Researcher: The target is a polymer-forming cytoskeletal protein from Bacteroidota: MFNKQTPDNNQMKVQQTNSSTPNSNAVNIIGQGTSIQGEIVCDGDIRIDGMVKGTVTSKAKIVIGVTGSVDGDIICDNADISGKIFGTVEVDELLFLKSSAYIEGNITTGKFVVETGAKFNGSCRMGVKEIKPGEKRDTQQELRKEAV

The starting antibody Fv, numbered sequentially along each chain, is: VH: DVQLQESGPSLVKPSQTLSLTCSVTGDSRIIFSWSWIRKFPGNRLEYMGFVRRSGGTFYNPSLKSRISITRDTSKNQYYLDLNSVTTEDTATYYCANLPLTYWGQGTLVTVSA VL: DIVLTQSPATLSVTPGNSVSLSCRASQSVSRQLHWYQQKSHESPRLLIKYADNLMSGIPSRFSGSGSGTDFTLSINSVETEDFGMYFCQQAWDVLTTFGGGTKLEIK

Modelled complex:
């Protein structure tokens, strides 16, 4: 039981999160030594410790372990990267680059967190979620890029 | 198995707004961002921009503030508005996913007085 | 903007012969270079992603190579169905760009 997040103070926050997010209990694992060429599409979380040449799409979280690599596209809601990606990373919410991560290519993400030691060579665009009336967000970066 | 299809007017007058719709059918789980691309006479392709499922956008700077890309995820429809068109905007317009793996059939839009 | 220059603009070939199409980028795009085929009245068809990854359903006579600034699409033993336009695309930058195309036509 690793779900330490005690939802005792979370009246319906878990439901609110889950109502818009796929169930993360469905876990797919591609072990070290496995090589896949093609397209992986899943609704739940997937961890990749092997090699994928192609596209990995998940409605939930993609985790690339330290031994994992993807030559191609990553498309998901959230991603934790400790391995290598050569290609395009499309993340709707949070992209987290751990200290051993290496990305070469194009990143589009909502939020971008980078640990010391992570390497990224390429371009990145942080998107801004749709702004609701009365909500303020920092859209300065996106507006400057659109004006170029 | 995903299909994208553009729809909208085939003729638009100068100074008007060009408005197109992209309808997505099939397994929409694999499309998180929607792009618009156009091909001019003479076979030049131009990437116009995208909208993400979350609503964030990117626009080609050459289109400046003339372009707007929006979405209605409940209808699986995605929209292009290009303001103040001129004859130079005559092109075949395509919708596609962000990585440009899946393309619509394209729709020719002529801008003419 | 990253400019992609394709050469030749037109390539006439007799079916059965092999050809190579060139795409050169104005700056390094690493391996972030894709190839498309477009026949008359059709949308672009993705042939090769990331310089050399052949897409499912594309005949093995197609292959790609290169990295950095110089890329090649090769067609071994051209068939009559292969005639049409070929475009390269860089995905290194958020603003993706395309080459001007190479028309492959029957000799």
């Amino acid at each position: 039981m690793f779900n330490k997040q005690t939802p005792d103070n979370n009246q319906m926050k878990v439901q609110q999160t889950n109502s818009s997010t796929p169930n993360s209990n469905a876990v797919n694992i591609i072990g070290q030594g496995t090589s896949i060429q093609g397209e992986i599409v899943c609704d739940g979380d997937i961890r990749i410790d092997g090699m994928v040449k192609g596209t990995v799409t998940s409605k939930a979280k993609i985790v690339i372990g330290v031994t994992g690599s993807v030559d191609g596209d990553i498309i998901c809601d959230n991603a934790d990267i400790s391995g290598k990606i050569f290609g395009t990373v499309e993340v709707d919410e949070l992209l987290f680059l751990k200290s051993s991560a290496y990305i070469e290519g194009n990143i589009t993400t909502g939020k971008f967190v980078v640990e010391t030691g992570a390497k990224f060579n390429g371009s990145c665009r942080m998107g801004v979620k749709e702004i609701k009336p009365g909500e303020k967000r920092d859209t300065q970066q996106e507006l400057r890029k659109e004006a170029v | 198995d995903v299909q994208l299809q553009e729809s909208g007017p085939s003729l638009v007058k100068p100074s008007q707004t060009l408005s197109l719709t992209c309808s997505v059918t099939g397994d929409s789980r694999i499309i998180f961002s929607w792009s618009w691309i156009r091909k001019f006479p003479g076979n030049r392709l131009e990437y116009m921009g995208f909208v993400r499922r979350s609503g964030g956008t990117f626009y080609n700077p050459s289109l400046k503030s003339r372009i707007s890309i929006t979405r209605d995820t409940s209808k699986n429809q995605y929209y292009l508005d290009l303001n103040s068109v001129t004859t130079e905007d005559t092109a075949t317009y395509y919708c596609a996913n962000l990585p440009l793996t899946y393309w619509g059939q394209g729709t020719l839009v002529t801008v003419s007085a | 903007d990253i400019v992609l220059t394709q050469s030749p603009a037109t390539l006439s070939v007799t079916p059965g012969n092999s050809v190579s199409l060139s795409c050169r980028a104005s700056q390094s795009v690493s391996r972030q270079l894709h190839w498309y085929q477009q026949k008359s009245h059709e949308s672009p068809r993705l042939l090769i992603k990331y310089a050399d990854n052949l897409m499912s359903g594309i005949p093995s006579r197609f292959s790609g190579s290169g990295s950095g600034t110089d890329f090649t699409l090769s067609i071994n033993s051209v068939e009559t169905e292969d005639f049409g336009m070929y475009f390269c695309q860089q995905a290194w930058d958020v603003l993706t760009t395309f080459g001007g195309g190479t028309k492959l036509e029957i000799k």

Modeller: Every structure and effect described here is a computed prediction, not a measurement.

Researcher: Heavy-chain F50 rests against target T108. Predict the consequence of F50→M for target engagement.

Modeller: Probably little change. Methionine finds no stable contact, suggesting that this packing contributes little. The starting design remains the reference, on which variants are built and judged.

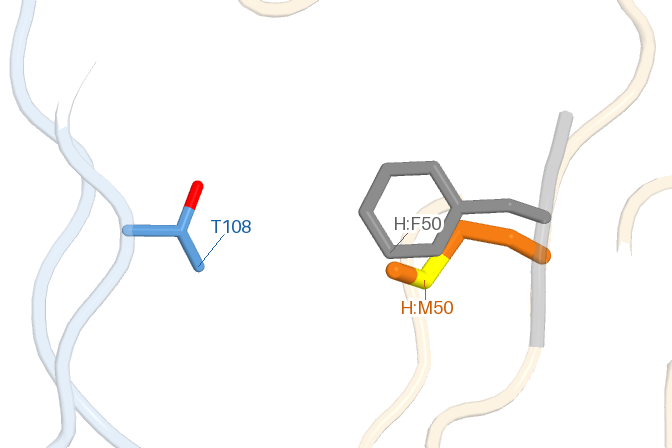
Heavy-chain F50→M beside target T108, with the old side chain gray, the new one orange and the target blue. In every panel, a dashed line is a polar contact in that particular model; some don't hold up in repeat predictions, and the text doesn't count them.

Researcher: Heavy-chain G56 grazes target V128. Light-chain W92 covers target E104, G105, N121 and G122, and its backbone hydrogen-bonds to S123. Does G56→N/W92→A weaken or strengthen the grip?

Modeller: It is predicted to weaken it. Asparagine only brushes target D92 and V128, alanine keeps just the backbone bond, and the pose shifts. Losing the broad ring may be responsible, though either replacement could contribute.

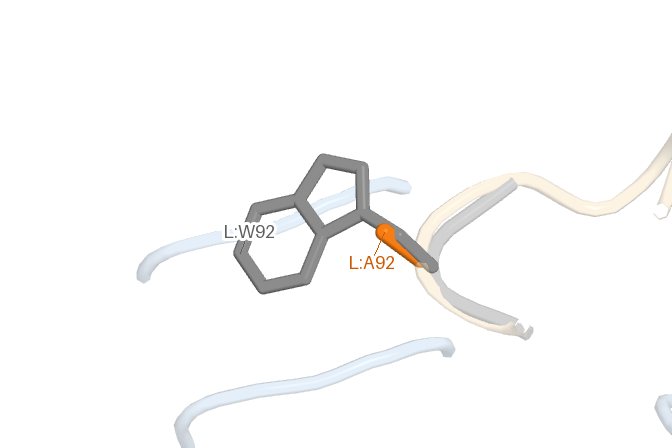
Light-chain W92→A, with the old binder overlaid on the new pose and no target residue near enough to draw.

Researcher: Heavy-chain R29 forms a salt bridge with target D43 and leans on K59. Does heavy-chain R29→K/light-chain W92→Y hold on more tightly?

Modeller: Seemingly not; its modelled grip loosens. Lysine keeps only the bridge, while tyrosine retains the backbone bond but covers just target G122. Reduced packing at either site could explain this.

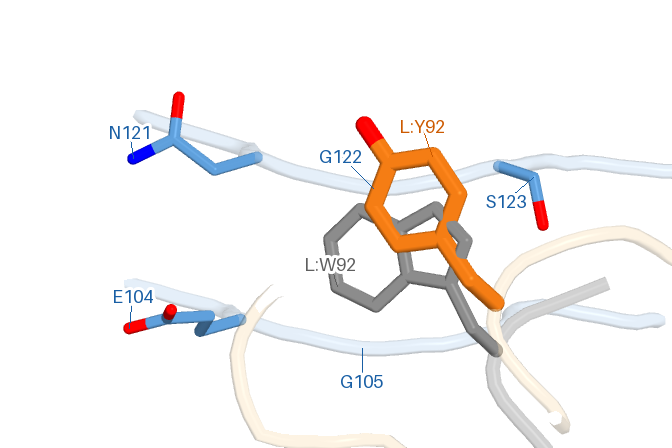
Light-chain W92→Y with target E104, G105, N121, G122 and S123.

Researcher: Choose one label for heavy-chain G56→K, at the glycine bordering target V128: beneficial, detrimental, or neutral.

Modeller: Detrimental, by prediction. Lysine bonds to the target D92 backbone and lies against V128, but the pose shifts and heavy-chain F32, F50 and R52 each lose a contact. A side chain here may unsettle the surrounding fit.

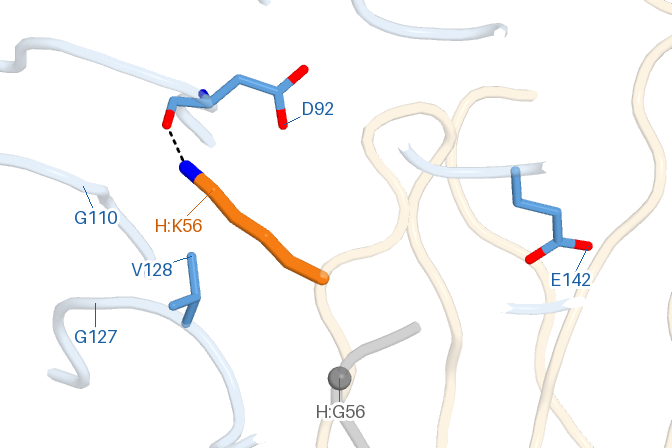
Heavy-chain G56→K with target residues including D92 and V128.

Researcher: Heavy-chain R53 makes salt bridges with target D77 and D92; heavy-chain P99 skims target D73, I75 and E90. Predict how R53→Y/P99→A affects engagement.

Modeller: Probably weaker engagement. Tyrosine only grazes target C76 and the two aspartates, and alanine skims target D73. Heavy-chain R29 also loses its bridge. Removing a positive charge beside two acids is a plausible cause, though not isolated.

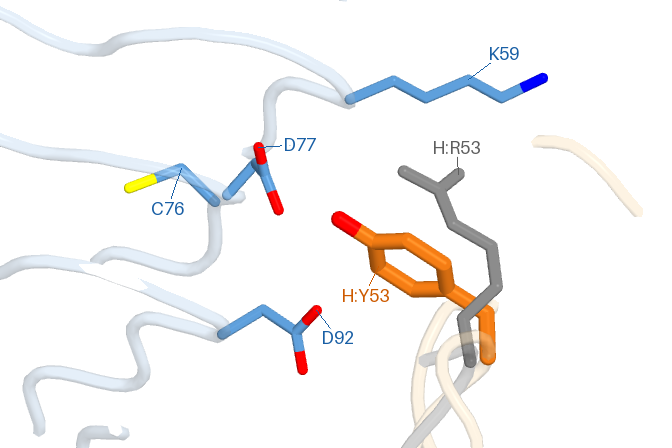
Heavy-chain R53→Y near target K59, C76, D77 and D92, with the old binder overlaid on the new pose.

Researcher: Heavy-chain Y59 has no lasting target contact, while light-chain S30 hydrogen-bonds to target E104. Does Y59→F/S30→D weaken or strengthen the grip?

Modeller: It weakens the predicted grip greatly. Phenylalanine remains unengaged, aspartate puts a negative charge beside target E104, and heavy-chain R52 loses several contacts. Repulsion in place of a hydrogen bond seems the likeliest contributor.

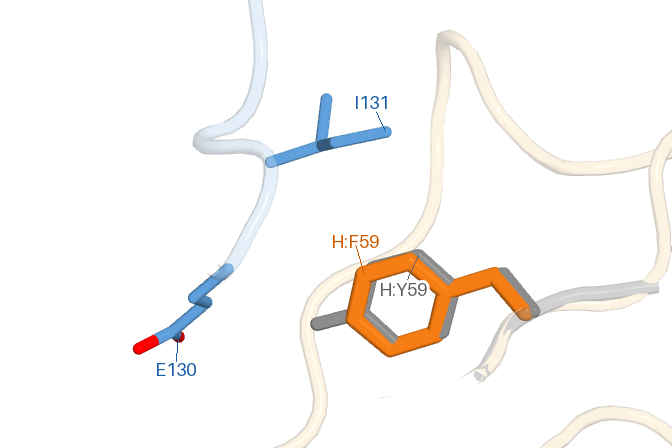
Heavy-chain Y59→F with target E130 and I131, the old binder overlaid on the new pose.

Researcher: Heavy-chain R29 meets target D43 and K59, and heavy-chain Y102 just reaches target E39. Does the R29→E/Y102→F variant hold on more tightly?

Modeller: Seemingly not; its computed grip stays similar. Glutamate packs and forms a salt bridge with target K59, phenylalanine has no stable partner, and heavy-chain I30 leaves target V41. One bridge may compensate for the other. The reference is still the starting design.

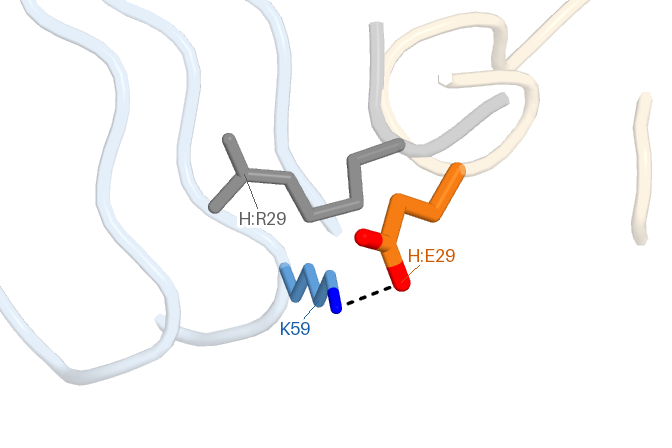
Heavy-chain R29→E beside target K59, with the old binder overlaid on the new pose.

Researcher: Light-chain D93 hydrogen-bonds through its backbone to target N106. Is D93→T beneficial, detrimental, or neutral?

Modeller: Beneficial in the prediction, so this becomes the reference. Threonine keeps that bond, and light-chain R31 gains a salt bridge to target D71. Shedding a negative charge may suit this acid-rich surface.

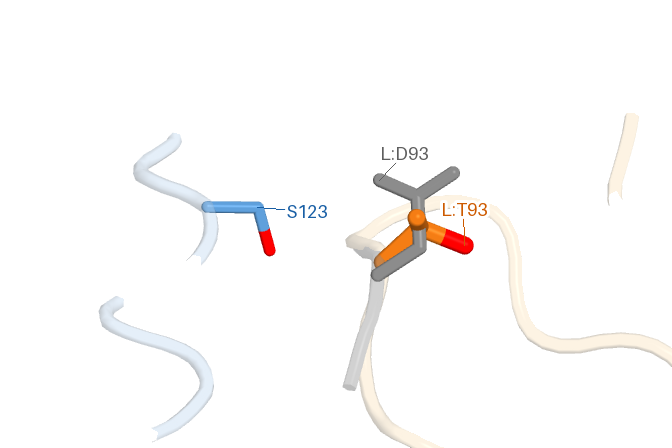
Light-chain D93→T beside target S123.

Researcher: Light-chain W92 still lies across target E104, G105, N121 and G122. Predict the consequence of W92→L.

Modeller: Probably much weaker engagement. Leucine keeps the backbone bond to target S123 but none of the packing, and light-chain Q32 and A91 each lose a contact. Glycines leave the target backbone exposed, which likely suits a flat ring better than a branched hydrophobic group.

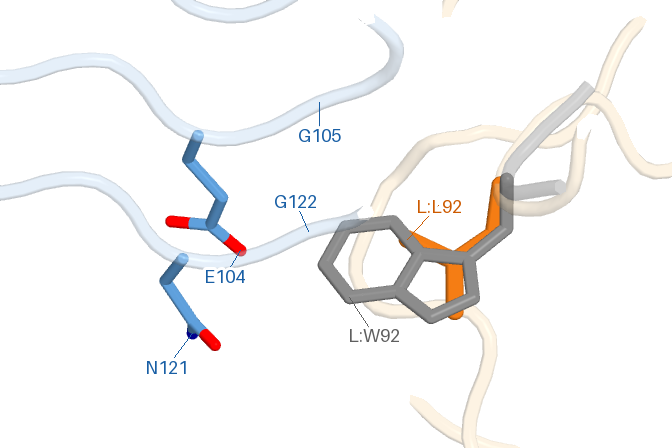
Light-chain W92→L with target E104, G105, N121 and G122.

Researcher: Heavy-chain S54 hydrogen-bonds to target D92 through both backbone and side chain. Does heavy-chain S54→H/light-chain W92→S, replacing that same tryptophan, weaken or strengthen the grip?

Modeller: It is expected to weaken it sharply. Histidine packs and hydrogen-bonds with target D92 but loses the backbone bond; serine merely brushes target S123. The missing tryptophan could account for much of this, leaving histidine's share unclear.

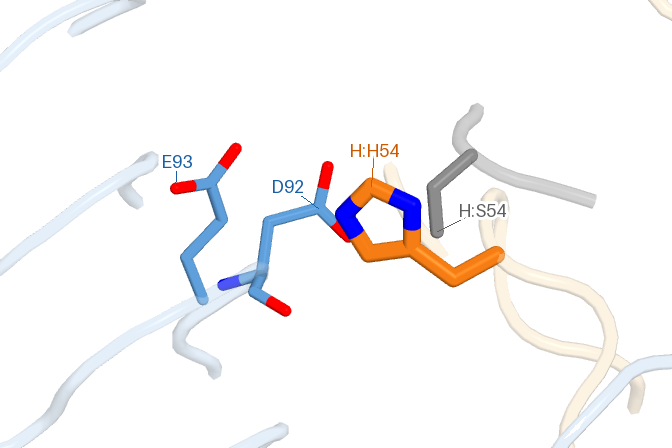
Heavy-chain S54→H with target D92 and E93.

Researcher: Heavy-chain S33 hydrogen-bonds to target E90. Light-chain Y50 sits against target G72, D73 and G87, bonding to D73 and T88. Does S33→Q/Y50→V hold on more tightly?

Modeller: Seemingly not; its predicted grip loosens greatly. The binder cannot be placed reliably, so its new contacts are unknown. Valine lacks tyrosine's ring and hydroxyl, and glutamine may crowd the serine's site; either could matter.

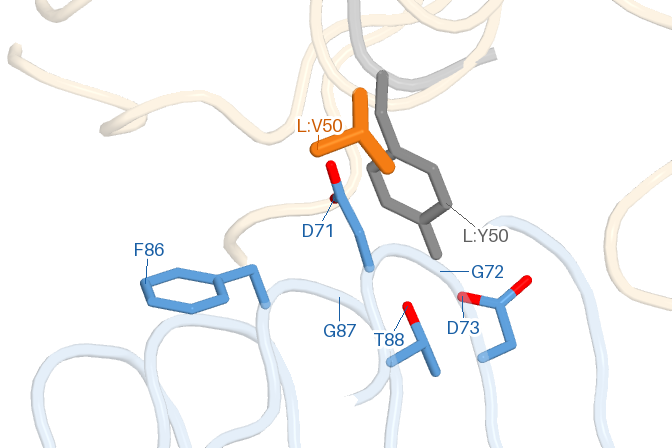
Light-chain Y50→V with target D71, G72, D73, F86, G87 and T88.

Researcher: Heavy-chain T57 bonds through its backbone to target R125, and heavy-chain P99 skims target D73, I75 and E90. Label T57→A/P99→S: beneficial, detrimental, or neutral.

Modeller: Beneficial, as modelled, and both replacements join the reference. Alanine's backbone bonds to target R125 and E130, while serine only grazes target D73. The loops may settle more comfortably, but these small contact changes do not clearly explain the gain.

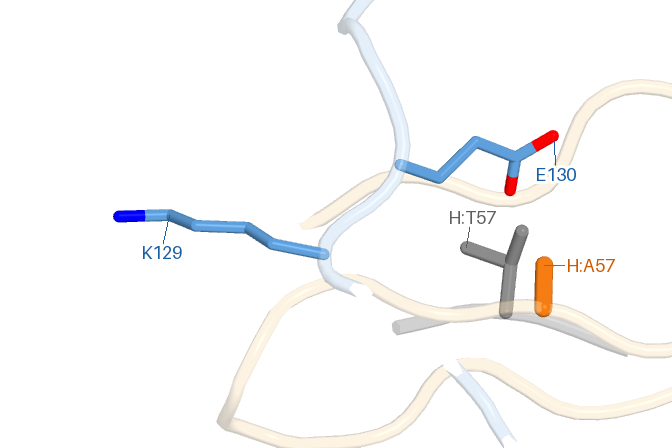
Heavy-chain T57→A with target K129 and E130.

Researcher: Heavy-chain Y59 lacks a stable target partner, and the light-chain A91 backbone bonds to target N106. Predict the effect of Y59→K/A91→Q on engagement.

Modeller: Probably no real change, so neither is kept. Lysine stays unengaged, glutamine preserves the bond, and heavy-chain R52 gains packing against target T108. The tolerance may reflect how little either replaced side chain contributes directly.

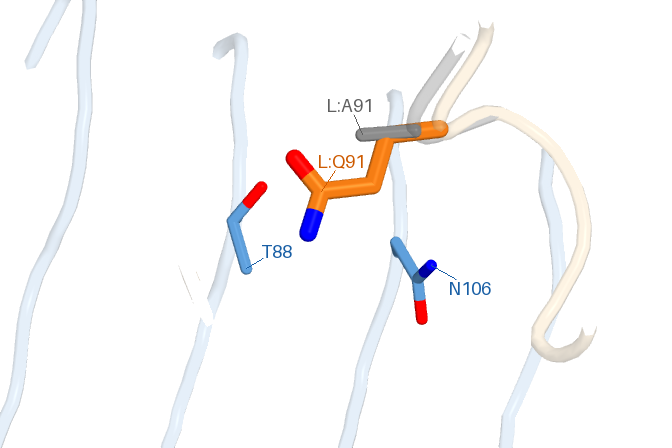
Light-chain A91→Q with target T88 and N106.

Researcher: Heavy-chain R53 pairs with target D77 and D92. Light-chain Q32 contacts target G87 and G105 and bonds to the E104 backbone. Does R53→K/Q32→N weaken or strengthen the grip?

Modeller: It strengthens the predicted grip, and both enter the reference. Lysine keeps the bridge to target D77 and rests against D92, asparagine bonds to the target G87 backbone, and heavy-chain F32 gains contact with target T57. Shorter side chains of similar chemistry may fit better, though their contributions cannot be separated.

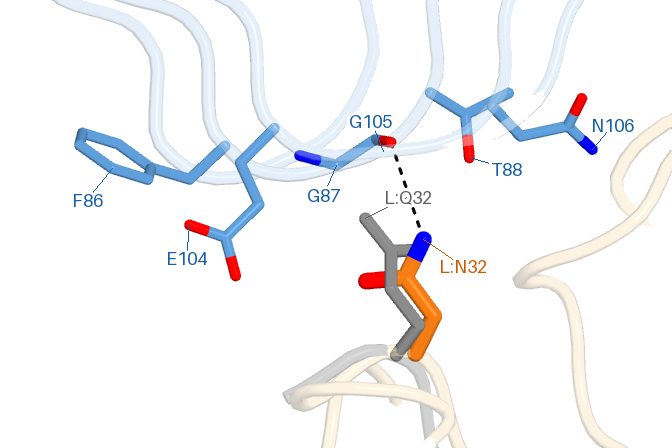
Light-chain Q32→N with target residues including G87, E104 and G105.

Researcher: Heavy-chain K53 now meets target D77 and D92, while light-chain W92 covers the patch around target G105 and G122. Does K53→V/W92→H hold on more tightly?

Modeller: Seemingly not; its computed grip is far looser, and the reference stands. The placement is too uncertain to assign contacts. Losing the positive charge, shrinking the ring, or both may be responsible.

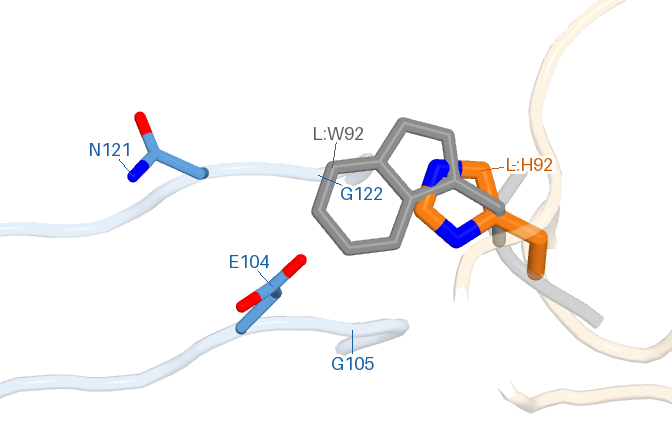
Light-chain W92→H with target E104, G105, N121 and G122.

Researcher: Which design is best overall?

Modeller: The one carrying heavy-chain R53→K/T57→A/P99→S and light-chain Q32→N/D93→T. It is predicted to be far better than the start, with a confidently modelled interface: VH: DVQLQESGPSLVKPSQTLSLTCSVTGDSRIIFSWSWIRKFPGNRLEYMGFVRKSGGAFYNPSLKSRISITRDTSKNQYYLDLNSVTTEDTATYYCANLSLTYWGQGTLVTVSA VL: DIVLTQSPATLSVTPGNSVSLSCRASQSVSRNLHWYQQKSHESPRLLIKYADNLMSGIPSRFSGSGSGTDFTLSINSVETEDFGMYFCQQAWTVLTTFGGGTKLEIK

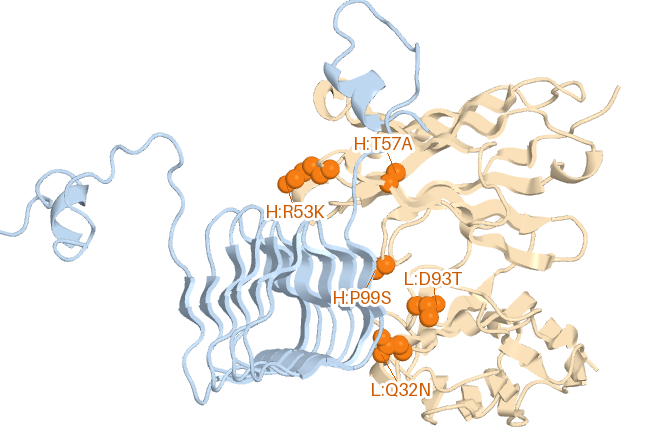
The final complex, with the target pale blue, the binder pale orange and side chains that differ from the start as orange spheres.

Researcher: What does this target want from a binder?

Modeller: The predictions favor broad aromatic rings over the target's strand glycines: most clearly light-chain W92, and probably light-chain Y50.

They also favor positive or hydrogen-bonding partners for its acids: lysine or arginine at heavy-chain 53 for target D77, and heavy-chain S33, heavy-chain S54 and light-chain S30 for target E90, D92 and E104, respectively. These preferences come from paired replacements, as do those for light-chain N32 and heavy-chain A57 and S99, whereas neutral threonine at light-chain 93 helps on its own.

Heavy-chain 29, 50, 59 and 102 and light-chain 91 appear to tolerate some change. The predictions argue against shrinking light-chain W92, adding bulk at heavy-chain G56, removing the charge at heavy-chain 53, or placing an acid beside target E104.